# Shaping a minibinder against 7-cyano-7-deazaguanine synthase

The binder covered a surface of helices and loops on 7-cyano-7-deazaguanine synthase from Actinomycetes, where aromatic and aliphatic side chains lay among charged ones. All structures and binding effects here were predicted by computation and should not be taken as experimental findings.

Target sequence: MIQNHNRVALLLSGGPDSTTLLYDLLNQGKEIYAVTFNFGETEGCNESQHAQRIVTNLHSERLHHYQYDFSEQFKRFYELPQPQFLRKAFGPFVVAPNKEEHVQPFGSAIALMLMASWALKHDIVDVYYAVHSNDAVFHDNHASYFEALHTVTVECEGDEYGVTFHTPYLSINKCAVIQKGMGLGVPFGDTWSCALGGTVHCGVCDPCRDRRTSFEILGIKDPVLYEHDIFAESREEVNILESPKHISVVA

Starting binder: GKPKYTDEQAEEIVDFAAQISRDEEWAREALRWALKKLGGTKEDYKRSFKVFDRKWKKYEELYKRR

The binder had 66 residues in three helices and their loops, so any higher residue number belongs to the target. Helix 1 ran from target Phe85 toward Leu196, the following loop met Asp206, and helix 2 lay across Val204, Phe231 and Phe90.

## 1. S21N, A34M, S48I and Y63W

Binder Ser21, in the loop, hydrogen-bonded to target Asp206, and Ala34 in helix 2 rested on Phe90. Ser48 and Tyr63 in helix 3 had no lasting target contact. The predicted effect of the four substitutions was favorable for binding, and this design became the running best.

Asn21 hydrogen-bonded to the target backbone at Val204 and Asp206 and touched Cys205. Met34 stayed on Phe90, Ile48 remained off the interface, and Trp63 grazed Asp206. The backbone bonds may have helped, but no substitution was isolated.

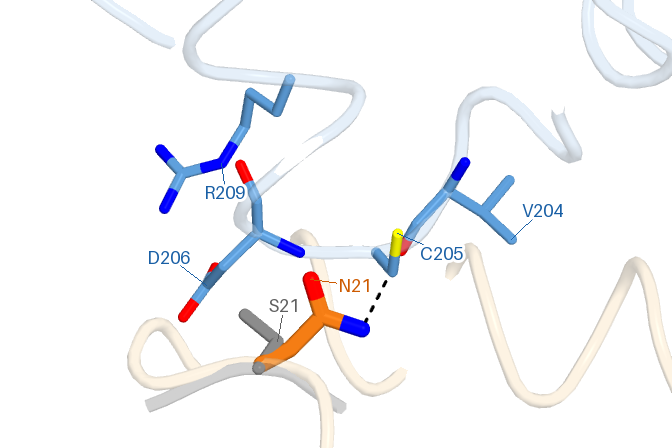
S21N is shown with the old side chain gray, the new one orange, and target Val204, Cys205, Asp206 and Arg209 blue. Dashes in these pictures mark polar contacts in a single prediction; the text goes by what most predictions agree on, which may be fewer bonds.

## 2. K37V, K42F and L62I

Binder Lys37 lay against target Phe90 and formed a salt bridge with Glu227. Lys42 touched Leu241, and Leu62 brushed the loop around Glu100. Scoring against the target placed this design below the running best.

Val37 kept Phe90 but could not pair with Glu227. Phe42 left Leu241, while Ile62 settled against Lys99 and Glu100. The lost salt bridge was a plausible cost.

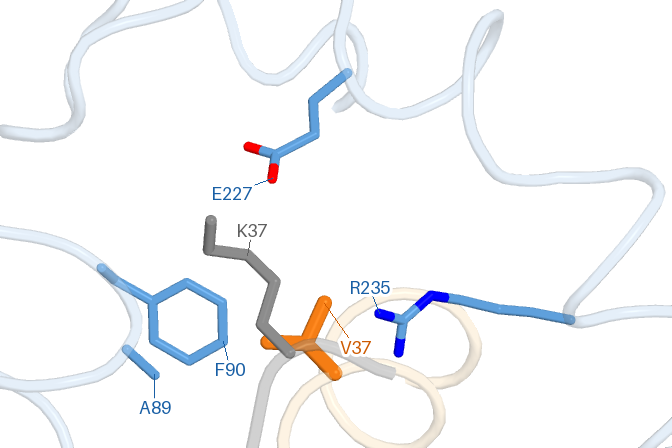
K37V is shown with target Ala89, Phe90, Glu227 and Arg235.

## 3. R22N, E29W and R32Y

All three binder residues made salt bridges: Arg22 with target Asp206 and Asp210, Glu29 with Arg235, and Arg32 with Glu242. Glu29 also hydrogen-bonded to His228. With these substitutions present, the binder's hold was predicted to loosen greatly.

Asn22 kept the backbone hydrogen bond to Asp206 and added a bond to Arg209. Trp29 lay on Ser234 and Val238, and Tyr32 on Glu237 and Leu241. These neutral contacts apparently could not replace the charge pairs.

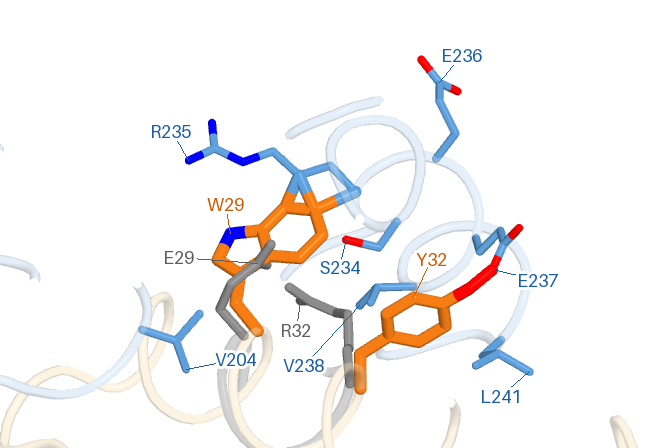
R32Y and E29W are shown with target Ser234, Arg235, Glu237, Val238 and Leu241.

## 4. F16E, I20L and K36E

In helix 1, binder Phe16 touched target Val94, Pro97 and Leu196, and Ile20 sat against Leu196 and Cys205. Lys36 in helix 2 lay on Phe231. The computed effect was unfavorable for binding.

Leu20 preserved the isoleucine's contacts, and Glu36 kept Phe231 while reaching Arg235. Glu16 placed a carboxylate against Leu86, Val95 and Ala96. That was the likeliest liability, since nonpolar neighbors offer a charge little in return for the water it loses.

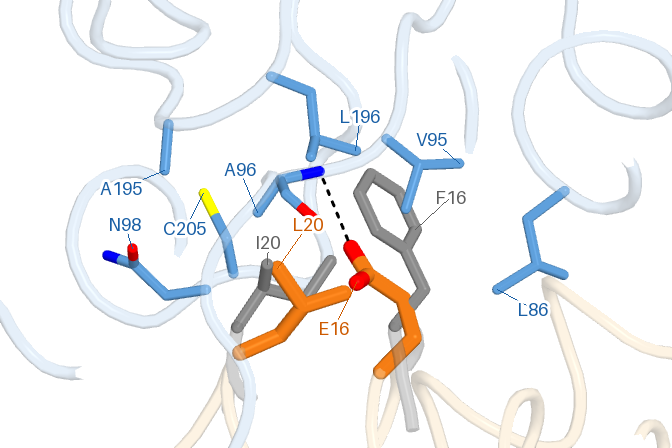
F16E and I20L are shown with target Leu86, Val95, Ala96, Leu196 and Cys205.

## 5. Y5M, I20D and A30M

Binder Tyr5 had no stable partner, and Ala30 faced target Val204. Ile20, besides its nonpolar contacts, shared a backbone-to-backbone hydrogen bond with Asp206. The prediction placed this design far below the running best.

Asp20 lost Leu196, Cys205 and that bond, and neighboring Asn21 lost its bond to Val204. Met30 touched Val204 and Cys205, while Met5 stayed free. A charge on this hydrophobic patch probably unseated the end of helix 1.

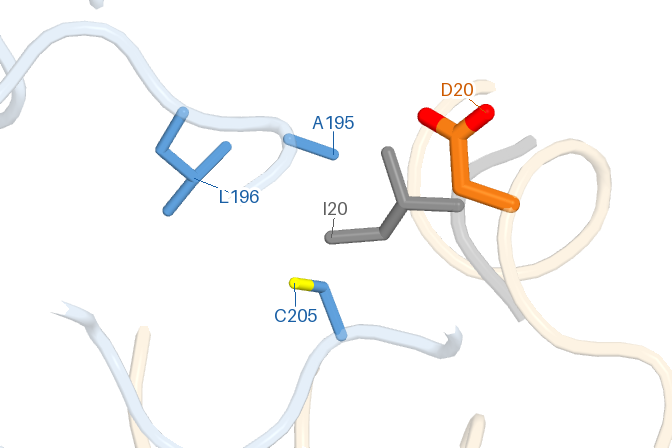
I20D is shown with target Ala195, Leu196 and Cys205.

## 6. A27S, W33M and L62Y

Binder Trp33 spread from helix 2 across target Phe90, Leu196, Cys202, Val204, Glu227 and Phe231. Ala27 had no regular contact, and Leu62 only skimmed the Glu100 loop. With these substitutions, the hold was expected to tighten, and the design became the running best.

Met33 fitted against Val204, Glu227, His228 and Phe231, while binder Ile20 and Glu29 both gained contact with Val204. A slimmer, flexible side chain may have let its neighbors settle closer. Ser27 and Tyr62 made no steady contact, though indirect contributions remained possible.

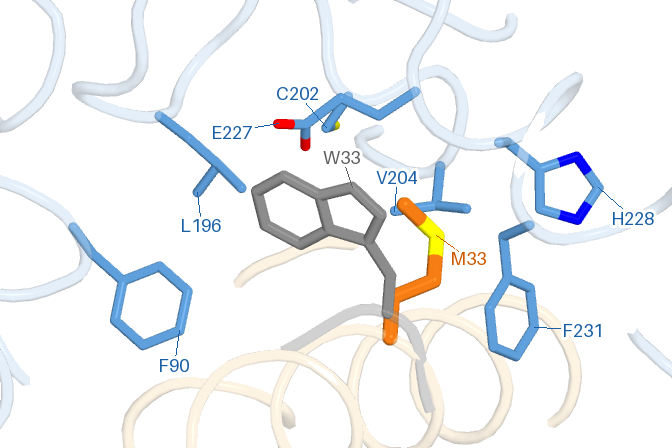
W33M is shown with target Phe90, Val204, Glu227, His228 and Phe231.

## 7. E12R

Binder Glu12, in helix 1, rested against target Pro83. The modelled effect of E12R was strongly unfavorable for binding.

The variant could not be placed reliably on the target. Reversing the charge may have disturbed the approach of helix 1, but the Pro83 contact alone did not explain so large a loss.

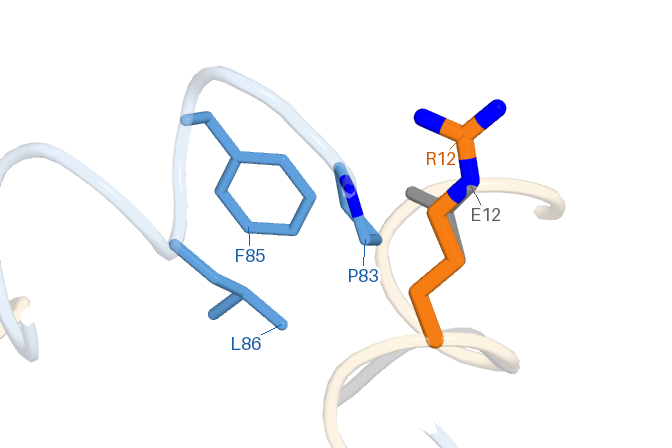
E12R, laid onto the earlier design's pose, is shown with target Pro83, Phe85 and Leu86.

## 8. Q19I, N21I, E29W and R32N

Binder Gln19 grazed target Ala96, and Asn21 bonded to the Val204 backbone. Glu29 engaged His228 and Arg235, and Arg32 paired with Glu242. Scoring put this design far below the running best.

Ile19 reached Pro97, Ile21 lay on Val204 and Cys205, and Trp29 on His228 and Phe231, while Asn32 made only glancing contacts. Trading hydrogen bonds and salt bridges for nonpolar contact probably caused the decline.

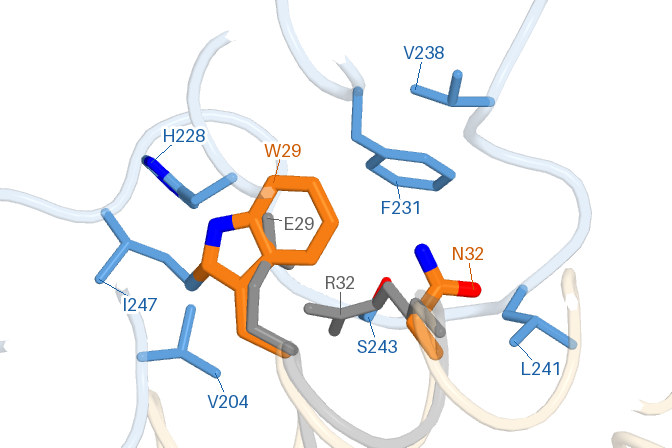
E29W and R32N are shown with target His228, Phe231, Val238 and Leu241.

## 9. Y59K

Binder Tyr59, in helix 3, had no persistent target contact. With Y59K present, the predicted hold stayed about the same, and the substitution was not kept.

Lys59 found no partner either, which likely explained why exchanging a ring for a charge mattered so little.

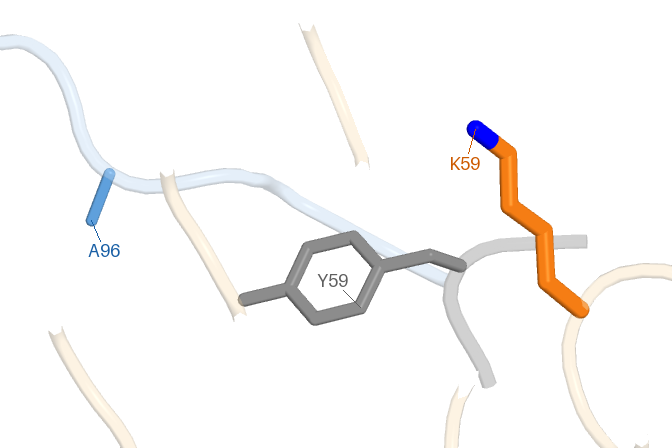
Y59K is shown with target Ala96.

## 10. D15E, R22K and Y62G

Binder Arg22 touched target Phe138 and held Asp206 through a salt bridge and a backbone hydrogen bond. Asp15 and Tyr62 lacked steady contacts. The predicted effect was highly unfavorable for binding.

No dependable bound arrangement emerged. Lysine keeps arginine's charge but lacks its broad hydrogen-bonding group, and glycine tends to destabilize helices, so either change could have contributed.

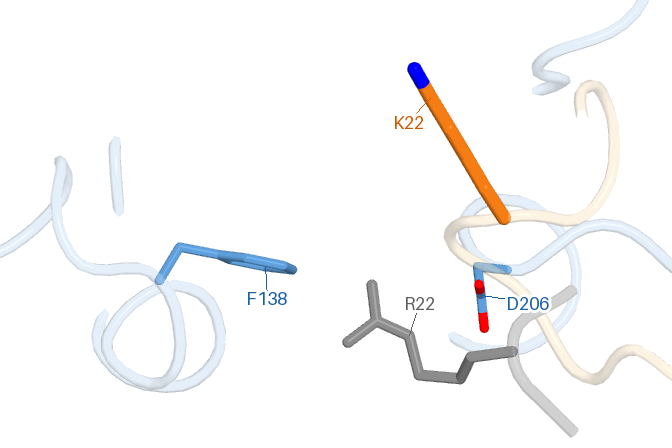
R22K, laid onto the earlier design's pose, is shown with target Phe138 and Asp206.

## 11. I20N, A30W, R32F and R66V

Binder Ile20 covered target Leu196, Val204 and Cys205, with Ala30 also on Val204. Arg32 paired with Glu242, and the terminal Arg66 brushed Val137 and Phe138. The calculation ranked this design far below the running best.

Asn20 retained only the backbone bond to Asp206. Trp30 reached Leu196, Phe32 lay on Phe231, Ile240 and Leu241 without a salt bridge, and Val66 lost touch. The added rings seemingly could not offset the losses at positions 20 and 32.

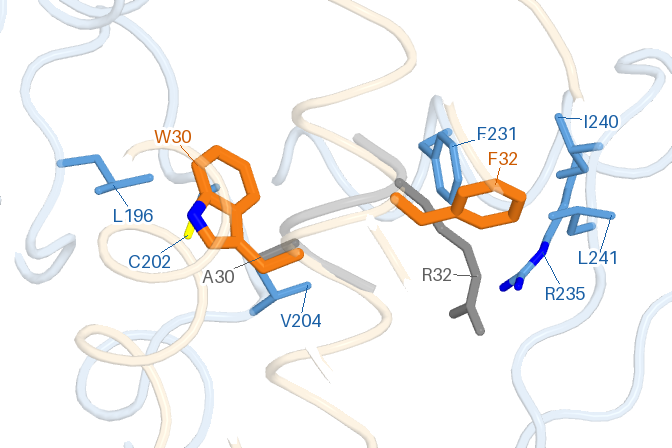
R32F and A30W are shown with target Leu196, Val204, Phe231, Ile240 and Leu241.

## 12. N21S, M33Y, M34L and L38N

Binder Asn21 bonded to the target Val204 backbone, Met33 lay against Val204, Glu227, His228 and Phe231, and Met34 and Leu38 touched Phe90. With these substitutions, the hold was predicted to remain about level, so the running best stood.

Ser21 hydrogen-bonded to Asp206 and Tyr33 to Glu227, while Leu34 and Asn38 both kept Phe90. Gains and losses may have cancelled, so the individual substitutions were not necessarily neutral.

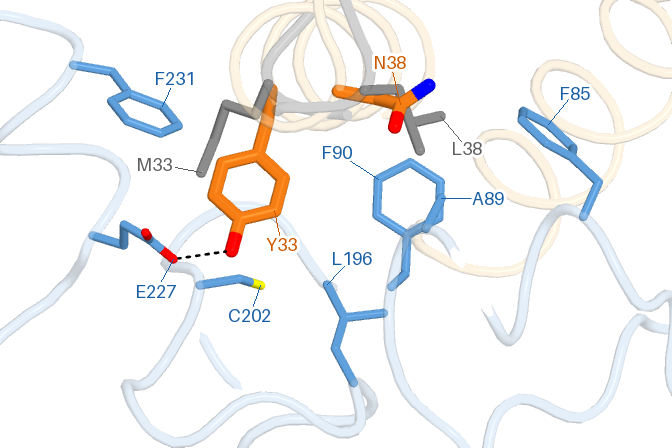
M33Y and L38N are shown with target Phe90, Leu196, Cys202, Glu227 and Phe231.

## 13. Q9I, Q19L and N21Y

Binder Gln9 rested on target Phe85, Gln19 skimmed Ala96, and Asn21 sat against Val204 and Asp206. Scoring placed this design far beneath the running best.

Its position on the target was too uncertain for contacts to be read. Tyrosine may have been too bulky for the loop site, though the helix 1 substitutions could also have mattered.

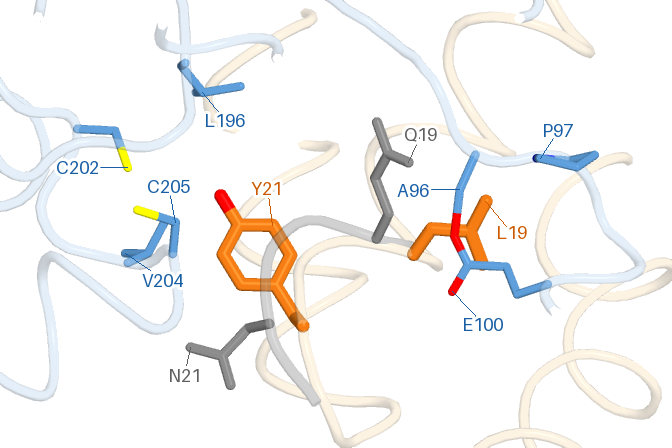
N21Y and Q19L are shown with target Ala96, Pro97, Val204 and Cys205.

## 14. E29Q

Binder Glu29 touched target Val204 and Phe231, hydrogen-bonded to His228 and formed a salt bridge with Arg235. The computed effect of E29Q was strongly unfavorable for binding.

Gln29 only grazed those residues. The binder also lost Ile20's contact with Val204 and Arg28's salt bridge to Glu242. Because glutamine is nearly the same size as glutamate, this lone substitution pointed to the negative charge as an anchor for helix 2.

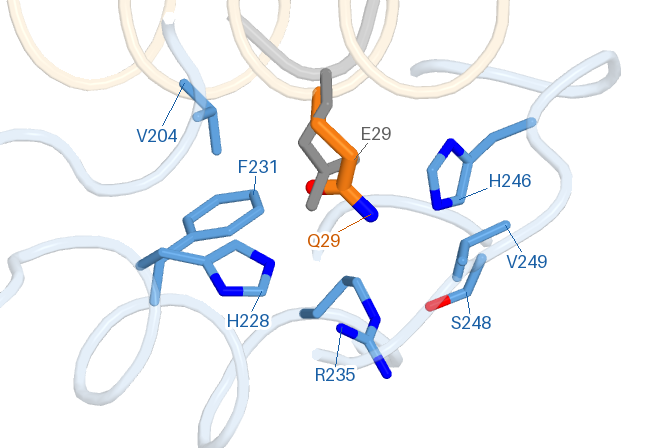
E29Q is shown with target Val204, His228, Phe231 and Arg235.

## 15. M34A

Binder Met34 lay on target Phe90, and M34A restored the starting residue. With alanine present, the hold was predicted to tighten, and this design became the running best.

Ala34 still touched Phe90, but the binder shifted. Its Ile20 reached Phe90, Asp15 paired with Lys99, and Lys37 met Lys88, although the salt bridges to Glu242 were lost. The smaller side chain probably allowed better seating, suggesting that design 1 had improved despite A34M.

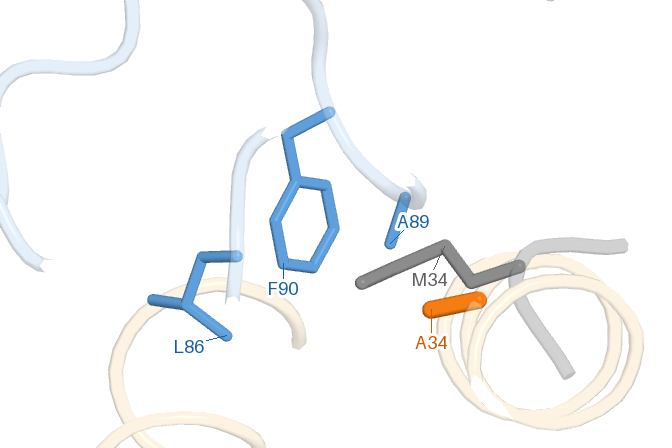
M34A is shown with target Leu86, Ala89 and Phe90.

## 16. M33Y

Binder Met33 still touched target Val204, Glu227, His228 and Phe231. The prediction placed M33Y below the running best.

Tyr33 added Phe90, Leu196, Cys202 and a hydrogen bond to Glu227, but left His228. Binder Ile20 lost Phe90, and Asp15 lost Lys99. The ring seemed to gain contacts at the expense of other residues, a cost that the accompanying substitutions in design 12 may have masked.

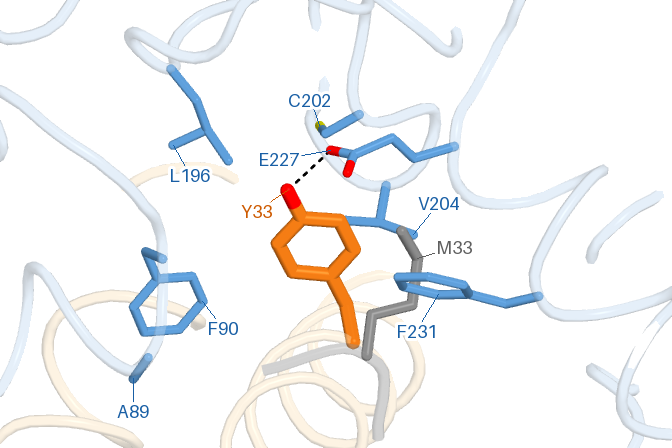
M33Y is shown with target Phe90, Leu196, Cys202, Val204 and Glu227.

## 17. I20N, N21T, M33W and L38N

Binder Ile20 touched target Phe90, Leu196, Val204 and Cys205, and Asn21 bonded to Val204. Met33 lay by His228 and Phe231, and Leu38 on Ala89. The modelled effect was very unfavorable for binding.

The binder shifted, with Asn20 packing only against Leu196 and Thr21 lacking the Val204 bond. Trp33 met Phe90, Cys202 and Glu227, and Asn38 bonded to the Ala89 backbone, while binder Glu29 lost its packing on Val204 and His228. Weakening both the loop region and helix 2 likely explained the drop.

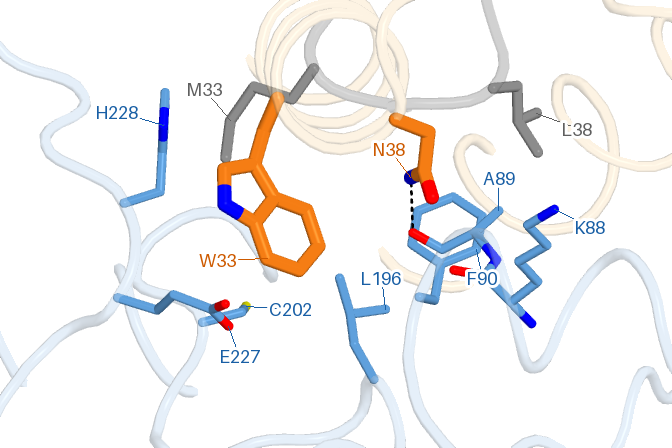
M33W and L38N are shown with target Ala89, Phe90, Cys202 and Glu227.

## What the predictions favored

Design 15 was the overall best, with a confidently modelled interface and far better predicted binding than the start. It carried S21N, A27S, W33M, S48I, L62Y and Y63W.

Final binder: GKPKYTDEQAEEIVDFAAQINRDEEWSREALRMALKKLGGTKEDYKRIFKVFDRKWKKYEEYWKRR

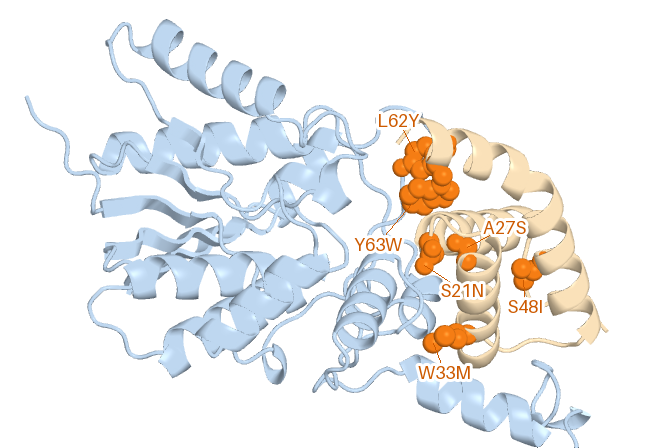
The final complex is shown with the target pale blue, the binder pale orange, and side chains that differ from the start as orange spheres.

The predictions favored a hydrophobic center, with binder Phe16 against target Leu86, Phe90 and the loop from Val94 to Pro97, and Ile20 against Phe90, Leu196, Val204 and Cys205. On helix 2 they favored modest bulk: flexible Met33 over tyrosine and small Ala34 over methionine, each tested alone.

Around that center they favored matched polar groups. The clearest was binder Glu29, facing target His228 and Arg235. Less direct evidence, from combined substitutions, supported a small hydrogen-bonding residue such as asparagine or serine at binder position 21, Arg22 beside Asp206, and Lys37 beside Glu227.

The changes to avoid, on these predictions, were removing the charge at binder position 29 and replacing Glu12 with arginine. Designs with polar side chains at positions 16 or 20 also fell back, although those always came with other substitutions. Adding aromatic rings to helix 2 never improved predicted binding, even when they touched more of the target.